How does a small helical protein grip a surface that is both oily and charged? The site considered here, on aklanonic acid methyl ester cyclase AcmA from Streptomyces galilaeus, mixes aromatic rings and aliphatic side chains with carboxylates and backbone polar groups. Covering the nonpolar parts releases water, but any polar group buried along the way needs a new partner.

The target sequence is: MSEQIAAVRRMVEAYNTGKTDDVADYIHPEYMNPGTLEFTSLRGPELFAINVAWVKKTFSEEARLEEVGIEERADWVRARLVLYGRHVGEMVGMAPTGRLFSGEQIHLLHFVDGKIHHHRDWPDYQGTYRQLGEPWPETEHRRP

The starting design, a 63-residue minibinder, is: MSLLELWRKARRKWRRLAKMYAASSDSARSKDIEVQIVEVAQNLRMLKRLLKNDGDNVDNDNQ

Folding the sequences together gives this model.
């Protein structure tokens, strides 16, 4: 198993356990997500740890990412994941609904010095919002 | 409340937190504010993506 793929799997485990004490082992000091660049100058393991905590706070301690696919090309790893969660924290103006949801996400991770440097992700925000915000419909989940 | 109204509300919260962060001299308070900035950044990113899919562009919204 490549060192880069192993680092991404450690990242996924950090999200699943909520444990971030050792993330500097695989998270670069200049780690950032371009999607939040304009809103925060925070970088590195501290930023990553806050994001992990935010997922647990918003989607429950039982929230988990499941690996569907992972591939490496040079200094990049592309991971296809599914997030399973329960909406227990305020999000996008929505008070906690208590609803279960799932959504696929693509993650693209760039490596510098063997560590995750830039982290792009594409969560299924529209599908998640629909699952949490609609009074009904029946939601089909791809839960194992 | 509409997605655009939610975006503007989150943007106002972010601006307030940024001002509070710049004014803070207590390290514990500064860390708490910084955590809140990162949390609201998650909401802003999500709203921006939802609005873009809805046909609204808020890239230069300064409200």
């Amino acid at each position: 198993m490549s060192e880069q793929i192993a680092a991404v799997r450690r990242m996924v485990e950090a999200y699943n356990t909520g444990k971030t004490d050792d993330v500097a082992d695989y998270i670069h000091p200049e780690y950032m997500n371009p999607g939040t660049l304009e809103f925060t100058s925070l970088r590195g393991p501290e930023l990553f740890a806050i994001n992990v905590a935010w997922v647990k706070k918003t989607f429950s301690e039982e929230a988990r990412l499941e690996e569907v696919g992972i591939e490496e090309r040079a200094d990049w790893v592309r991971a296809r994941l599914v997030l399973y969660g329960r909406h227990v924290g305020e999000m996008v103006g929505m008070a906690p609904t208590g609803r279960l949801f799932s959504g696929e996400q693509i993650h693209l991770l760039h490596f510098v010095d063997g560590k995750i440097h830039h982290h792009r992700d594409w969560p299924d925000y529209q599908g998640t919002y629909r699952q949490l915000g609609e009074p009904w419909p029946e939601t089909e989940h791809r839960r194992p | 409340m509409s997605l655009l109204e939610l975006w503007r509300k989150a943007r106002r919260k972010w601006r307030r937190l940024a001002k509070m962060y710049a004014a803070s001299s207590d390290s514990a308070r500064s860390k708490d504010i910084e955590v809140q900035i990162v949390e609201v950044a998650q909401n802003l990113r999500m709203l921006k993506r939802l609005l873009k899919n809805d046909g609204d562009n808020v890239d230069n919204d300064n409200q």

All structures and binding outcomes here are computed, not measured. Each variant carries mutations in the binder and is compared with the working design, meaning the best one so far.

In the starting design, Arg11 grazes the target's Phe39, while Met46 rests against the target's Met91, Val92 and Tyr125. Does R11V+M46Q bring about stronger binding?

Prediction: No; modelled binding matches the starting design, which stays in place. Val11 has no steady contact. Gln46 keeps methionine's neighbors and adds a hydrogen bond to target Tyr129, which may only repay the cost of burying an amide.

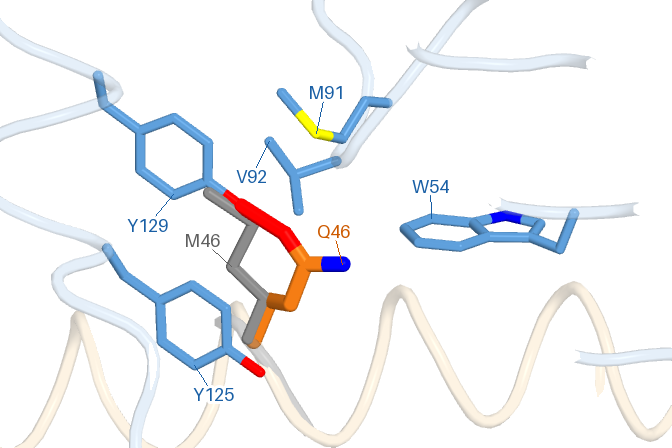
M46Q, with the old side chain gray, the new one orange, and target residues including Met91, Val92, Tyr125 and Tyr129 blue. Throughout, dashed lines are the polar contacts of just the one model drawn; the text goes by what most predictions agree on, which may be fewer bonds.

The binder's Ser2 has no steady partner, its Val35 touches target Ile50, and its Gln42 lies against target Trp54 while hydrogen-bonding to target Asn51. Briefly, what does S2T+V35T+Q42I do to binding?

Prediction: It improves computed binding, and all three mutations enter the working design. Thr2 remains free, Thr35 still meets Ile50, and Ile42 nestles against Asn51 and Trp54. A nonpolar side chain beside the indole ring is a plausible source of the gain, though no mutation is tested alone.

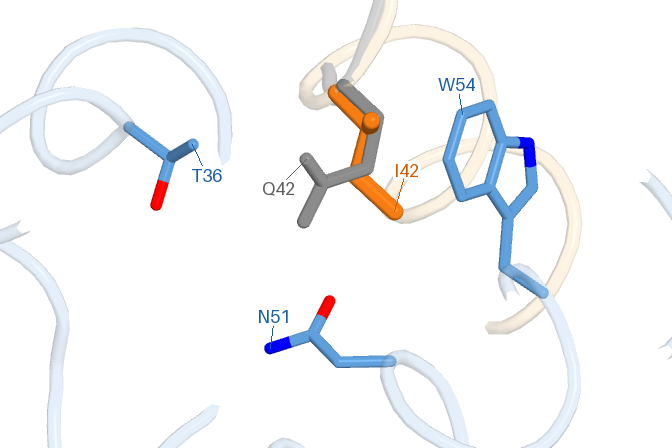
Q42I beside the target's Thr36, Asn51 and Trp54.

Binder Glu39 touches target Trp54 and forms a salt bridge with target Lys57; binder Met46 sits among the target's Trp54, Met91, Val92 and Tyr125. Does the E39M+M46W variant bind more tightly than the working design?

Prediction: No, expected binding is essentially unchanged. Met39 contacts the target's Ile50 and Trp54, while Trp46 leaves Val92 and reaches the target's Pro123 and Thr128. The added packing may simply offset the lost salt bridge.

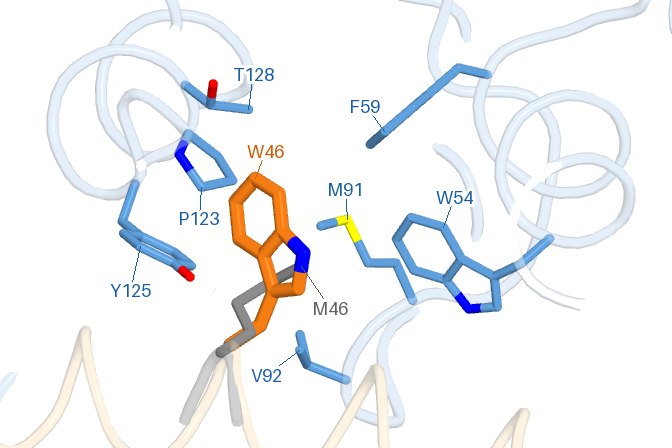
M46W among the target's Trp54, Met91, Pro123, Tyr125 and Thr128.

The binder's Asn43 touches target Val92 and hydrogen-bonds to its backbone, whereas binder Asp54 makes no lasting contact. True or false: N43Q+D54A strengthens binding?

Prediction: False; modelled binding is about the same. Gln43 preserves the backbone hydrogen bond, and Ala54 meets target Thr139. Either amide seems able to serve at position 43.

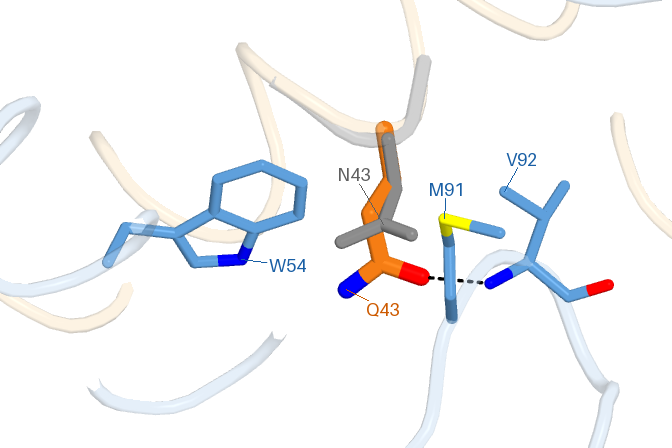
N43Q near the target's Trp54, Met91 and Val92.

Binder Trp14 lies against target Phe39 and hydrogen-bonds to its backbone. Binder Arg45 touches the target's Gly35 and Thr36, forms a salt bridge with its Asp121, and hydrogen-bonds to that residue's backbone and to target Tyr125. Binder Asp56 is unengaged. Does W14K+R45K+D56R produce stronger binding?

Prediction: No; computed binding matches the working design. Lys14 touches Phe39 without the hydrogen bond, and Arg56 finds no partner. Lys45 retains the salt bridge and the Tyr125 bond, so it probably does much of arginine's job.

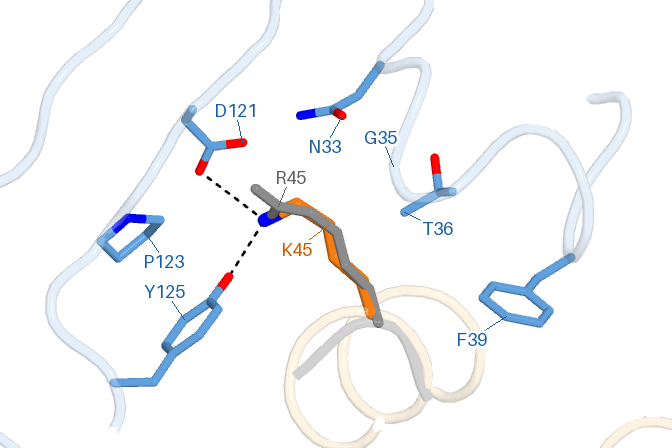
R45K with the target's Gly35, Thr36, Asp121 and Tyr125.

The binder's Ala18 has no steady contact, and its Glu34 rests on the target's Leu42, close to target Glu46. In short, how does A18K+E34R affect binding?

Prediction: It slightly improves modelled binding, and both mutations are carried forward. Arg34 forms a salt bridge with Glu46, while Lys18 stays free. Turning repulsion between like charges into attraction is the likeliest explanation, although a contribution from Lys18 cannot be excluded.

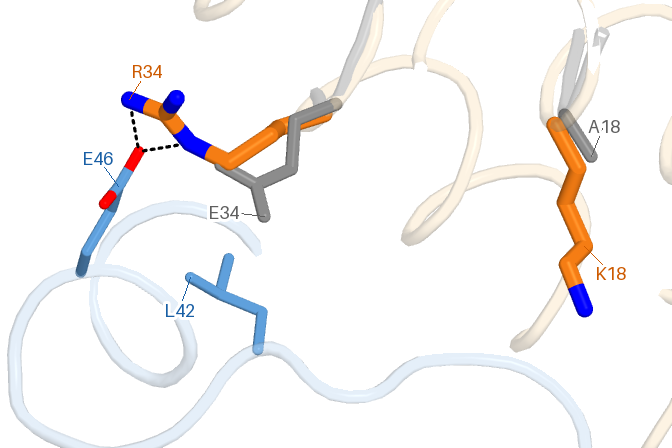
A18K+E34R with the target's Leu42 and Glu46.

Binder Glu5 and Asn62 lack steady partners, while binder Trp14 still holds target Phe39. Does the E5Q+W14S+N62D variant grip the target more tightly?

Prediction: No, computed binding hardly moves. Gln5 and Asp62 remain unengaged, and Ser14 only brushes Phe39. Tryptophan's packing and hydrogen bond appear dispensable in this setting.

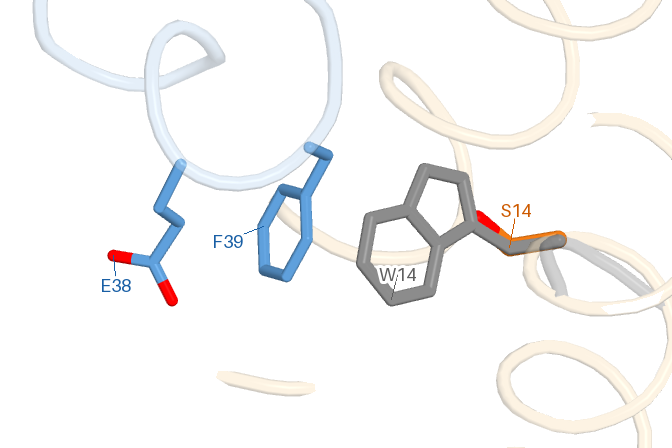
W14S beside the target's Glu38 and Phe39.

The binder's Trp7 also leans on target Phe39, and its Asp56 has no regular contact. True or false: W7Y+D56V strengthens binding?

Prediction: False; expected binding is essentially unchanged. Tyr7 scarcely reaches Phe39, but Val56 meets target His141 and binder Arg11 pairs with target Glu38. Small losses and gains may cancel.

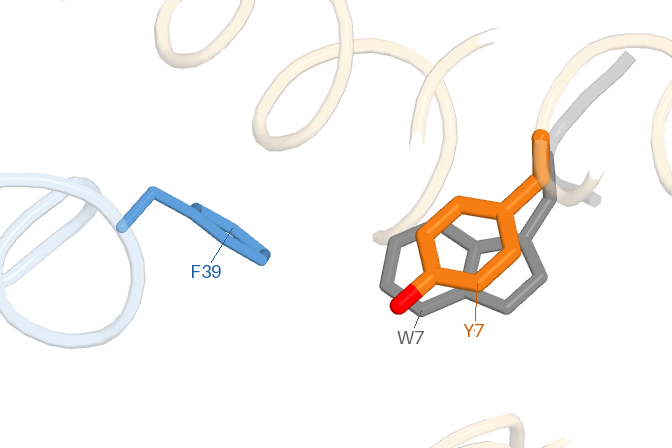
W7Y next to the target's Phe39.

Binder Val38 fits against the target's Leu42, Leu47 and Ile50. Binder Ile42 touches target Trp54, and binder Asn43 bonds to the backbone of target Val92. Does V38Y+I42L+N43M bring about stronger binding?

Prediction: No, modelled binding weakens greatly, and the binder shifts on the target. Tyr38 extends to the target's Thr36, Thr40 and Asn51, hydrogen-bonding to the last. Leu42 keeps Trp54, while Met43 trades its hydrogen bond for packing with the target's Met91, Val92 and Met94. Tyrosine may be too bulky for valine's place, though the other mutations could share the blame.

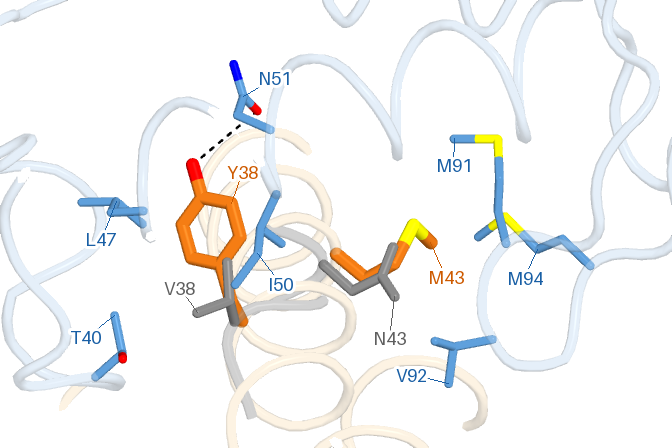
V38Y+N43M with the target's Leu47, Ile50, Asn51, Met91, Val92 and Met94.

The binder's Leu6 only skims the target's Val92 and Gly93, and binder Asp54 has no steady partner. Briefly, what does L6K+D54R do to binding?

Prediction: It slightly improves computed binding, and the pair joins the working design. Lys6 touches Gly93 and hydrogen-bonds to target Tyr129; Arg54 lies along the target's Trp136 and Glu138. Long, positive side chains plausibly suit this acidic edge of the site, but their separate effects are unknown.

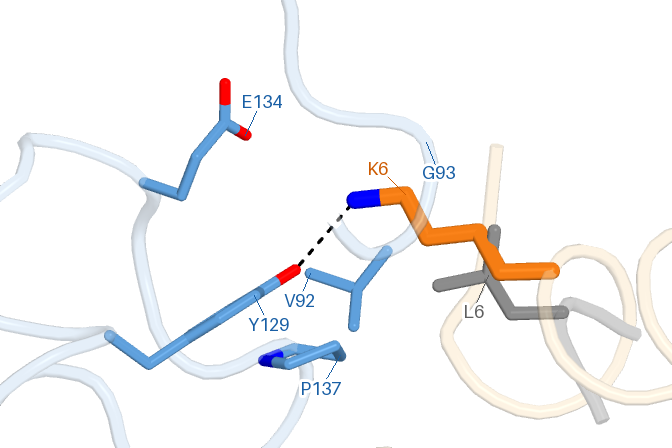
L6K near the target's Val92, Gly93, Tyr129 and Glu134.

Binder Arg49 rests on target Tyr125, while binder Glu5 and Gln63 make no lasting contact. Does the E5Q+R49S+Q63D variant bind more tightly than the working design?

Prediction: No, modelled binding stays level. Ser49 still touches Tyr125, and the other two positions remain free. That contact apparently does not require a long side chain.

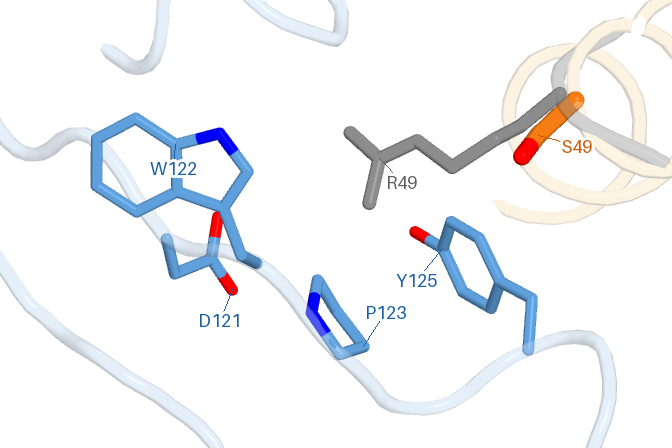
R49S with the target's Asp121, Trp122, Pro123 and Tyr125.

The binder's Glu39 engages the target's Trp54 and Lys57, and binder Arg54 meets the target's Trp136 and Glu138. True or false: E39Q+R54N strengthens binding?

Prediction: False; computed binding is essentially unchanged. Gln39 loses the salt bridge and makes only glancing contacts, and Asn54 has no steady partner. The lost interactions may be worth little, or new packing by binder Arg34 may compensate.

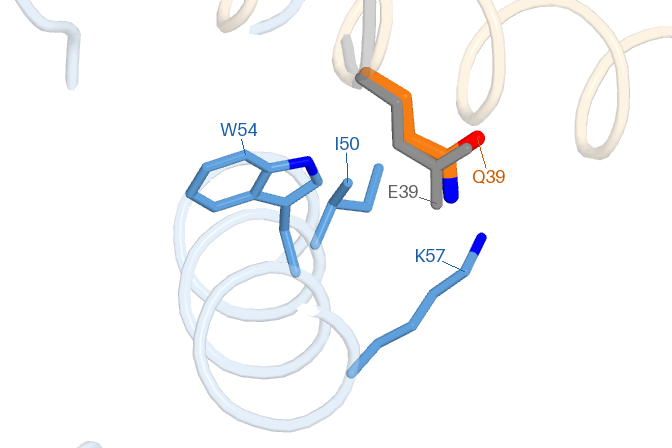
E39Q beside the target's Ile50, Trp54 and Lys57.

Binder Lys6 contacts the target's Gly93 and Tyr129, and binder Trp14 sits on target Phe39. Does K6R+W14S lead to stronger binding?

Prediction: No; expected binding matches the working design. Arg6 keeps Gly93 but hydrogen-bonds to the backbone of target Val92 instead of to Tyr129. Ser14 nearly loses Phe39, whose backbone now bonds to binder Lys18, perhaps making up the difference.

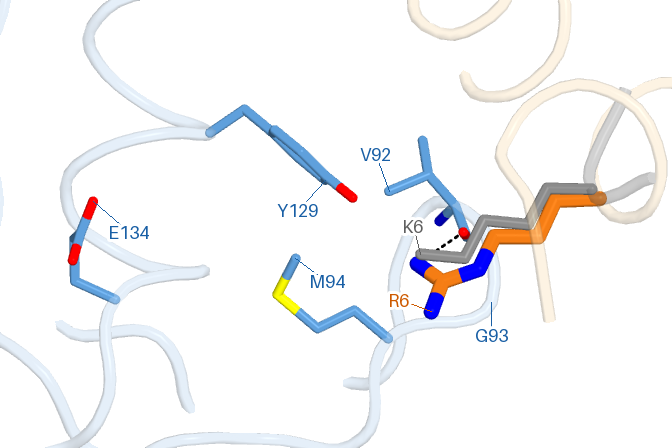
K6R near the target's Val92, Gly93 and Tyr129.

The binder's Thr35 touches target Ile50, its Val38 covers the target's Leu42, Leu47 and Ile50, and its Asn43 bonds to target Val92. In short, how does T35W+V38T+N43R affect binding?

Prediction: It severely impairs modelled binding. Trp35 spreads over the target's Ile50, Ala53, Trp54 and Lys57, Thr38 retains only Ile50, and Arg43 leaves Val92 for a salt bridge with target Glu90. A hydroxyl at position 38 probably suits the oily patch poorly, although either large newcomer could also be responsible.

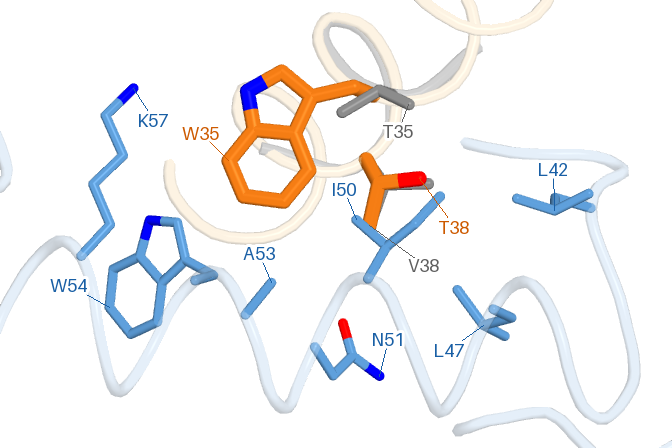
T35W+V38T with the target's Leu42, Leu47, Ile50, Trp54 and Lys57.

Binder Trp14 holds target Phe39, while binder Arg45 links the target's Gly35, Thr36, Asp121 and Tyr125. Does the W14S+R45H variant bind more tightly?

Prediction: No, computed binding is about the same. Ser14 barely reaches Phe39, and His45 loses Asp121 but keeps Thr36 and the hydrogen bond to Tyr125. Even this prominent salt bridge seems replaceable.

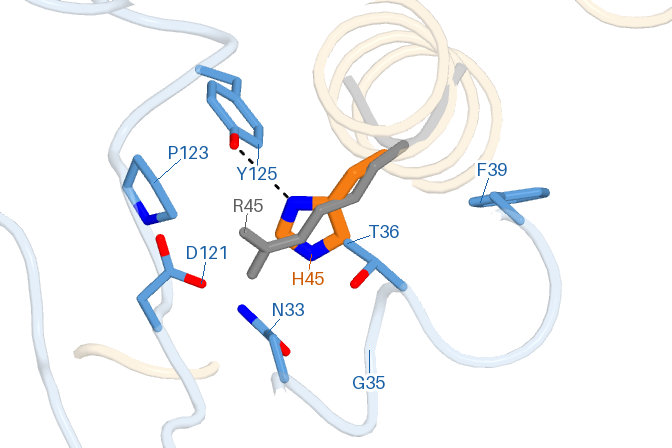
R45H among the target's Thr36, Phe39, Asp121 and Tyr125.

The binder's Asn43 hydrogen-bonds to the backbone of target Val92, and its Arg49 lies against target Tyr125. True or false: N43A+R49S strengthens binding?

Prediction: False; modelled binding is essentially unchanged. Ala43 and Ser49 touch the same partners, without the bond to Val92. This suggests that losing that bond does not alone explain the large setbacks in the Met43 and Arg43 variants.

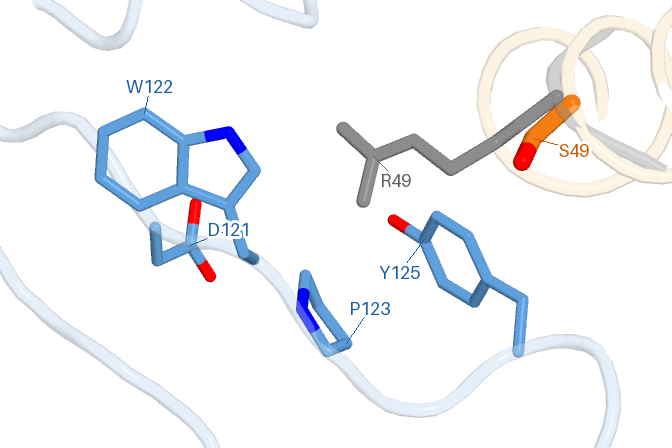
R49S near the target's Trp122, Pro123 and Tyr125.

Binder Ala41 sits against the target's Thr36 and Phe39, a helical turn from binder Arg45 and its bonds to the target's Asp121 and Tyr125. Does A41T+R45T bring about stronger binding?

Prediction: No; computed binding matches the working design. Thr41 adds contact with target Thr40, while Thr45 merely grazes the surface. Binder Arg49 now hydrogen-bonds to the Asp121 backbone, possibly covering for the missing arginine.

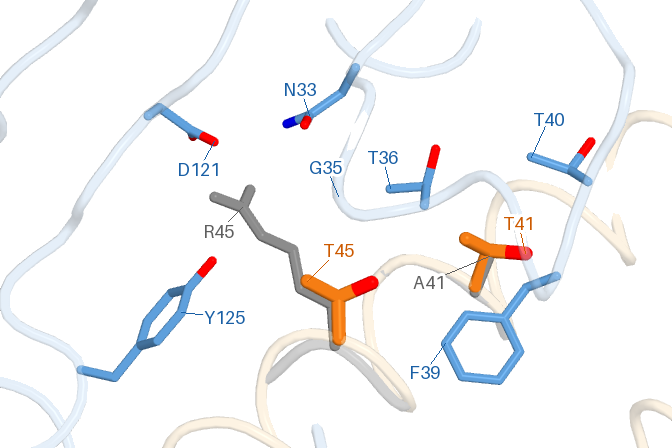
A41T+R45T with the target's Thr36, Phe39, Thr40 and Asp121.

In the working design, Trp14 still engages target Phe39, and Arg45 still bonds to the target's Asp121 and Tyr125. Briefly, what does W14I+R45H do to binding?

Prediction: It impairs expected binding. Ile14 touches Phe39 without a hydrogen bond, and His45 keeps Tyr125 but loses Asp121. This variant differs from the neutral W14S+R45H only at position 14, so isoleucine seems less suitable than serine alongside His45. The contacts do not explain why.

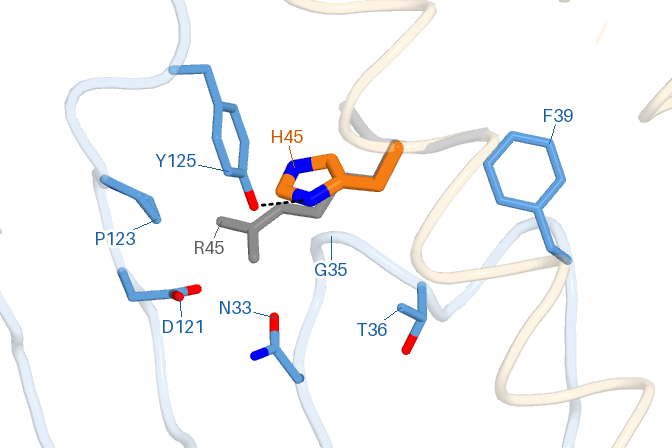
R45H beside the target's Gly35, Phe39, Asp121 and Tyr125.

The binder's Arg45 pairs with target Asp121, its Leu47 touches target Val92, and its Arg49 rests on target Tyr125. Does the R45V+L47M+R49I variant bind more tightly?

Prediction: No; modelled binding is weaker. Met47 and Ile49 keep their predecessors' partners, but Val45 offers only packing against the target's Thr36 and Phe39. Other variants tolerate losing either arginine, so removing both may leave the region around Asp121 without a polar partner.

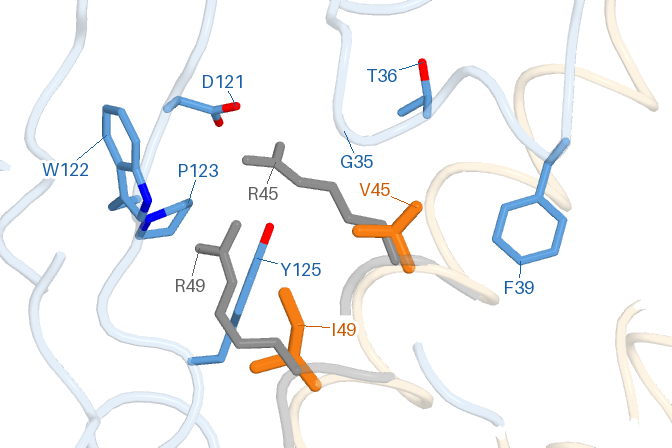
R45V+R49I with the target's Thr36, Phe39, Asp121 and Tyr125.

The best design overall carries S2T+L6K+A18K+E34R+V35T+Q42I+D54R. It is predicted to bind far better than the start, and its interface is modelled with confidence.

Its sequence is: MTLLEKWRKARRKWRRLKKMYAASSDSARSKDIRTQIVEVAINLRMLKRLLKNRGDNVDNDNQ

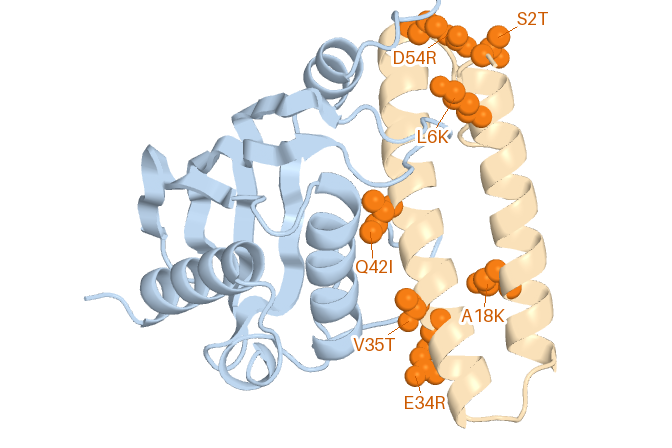
The whole final complex, with the target pale blue, the binder pale orange, and side chains that differ from the start as orange spheres.

The predictions favor an interface carried mainly by the binder's second helix, with a nonpolar center. Compact Val38 fits the target's Leu42, Leu47 and Ile50, while Ile42 covers target Trp54. Further along, the binder's Met46, Leu47 and Leu50 cover the patch around the target's Val92 and Tyr125, although position 46 accepts other side chains.

Around that center, the predictions modestly favor long, positive side chains: Arg34 opposite target Glu46, Lys6 near target Tyr129, and Arg54 by target Glu138, each judged only alongside another mutation. They also favor keeping an arginine at binder position 45 or 49, near target Asp121. The binder's Trp7, Trp14 and Glu39 appear more negotiable than their contacts suggest.

The combinations to avoid, on these predictions, are Ile14 with His45, nonpolar residues at both 45 and 49, and above all a bulky or polar replacement for Val38 together with a long side chain at 43, the pattern shared by the two largest computed losses.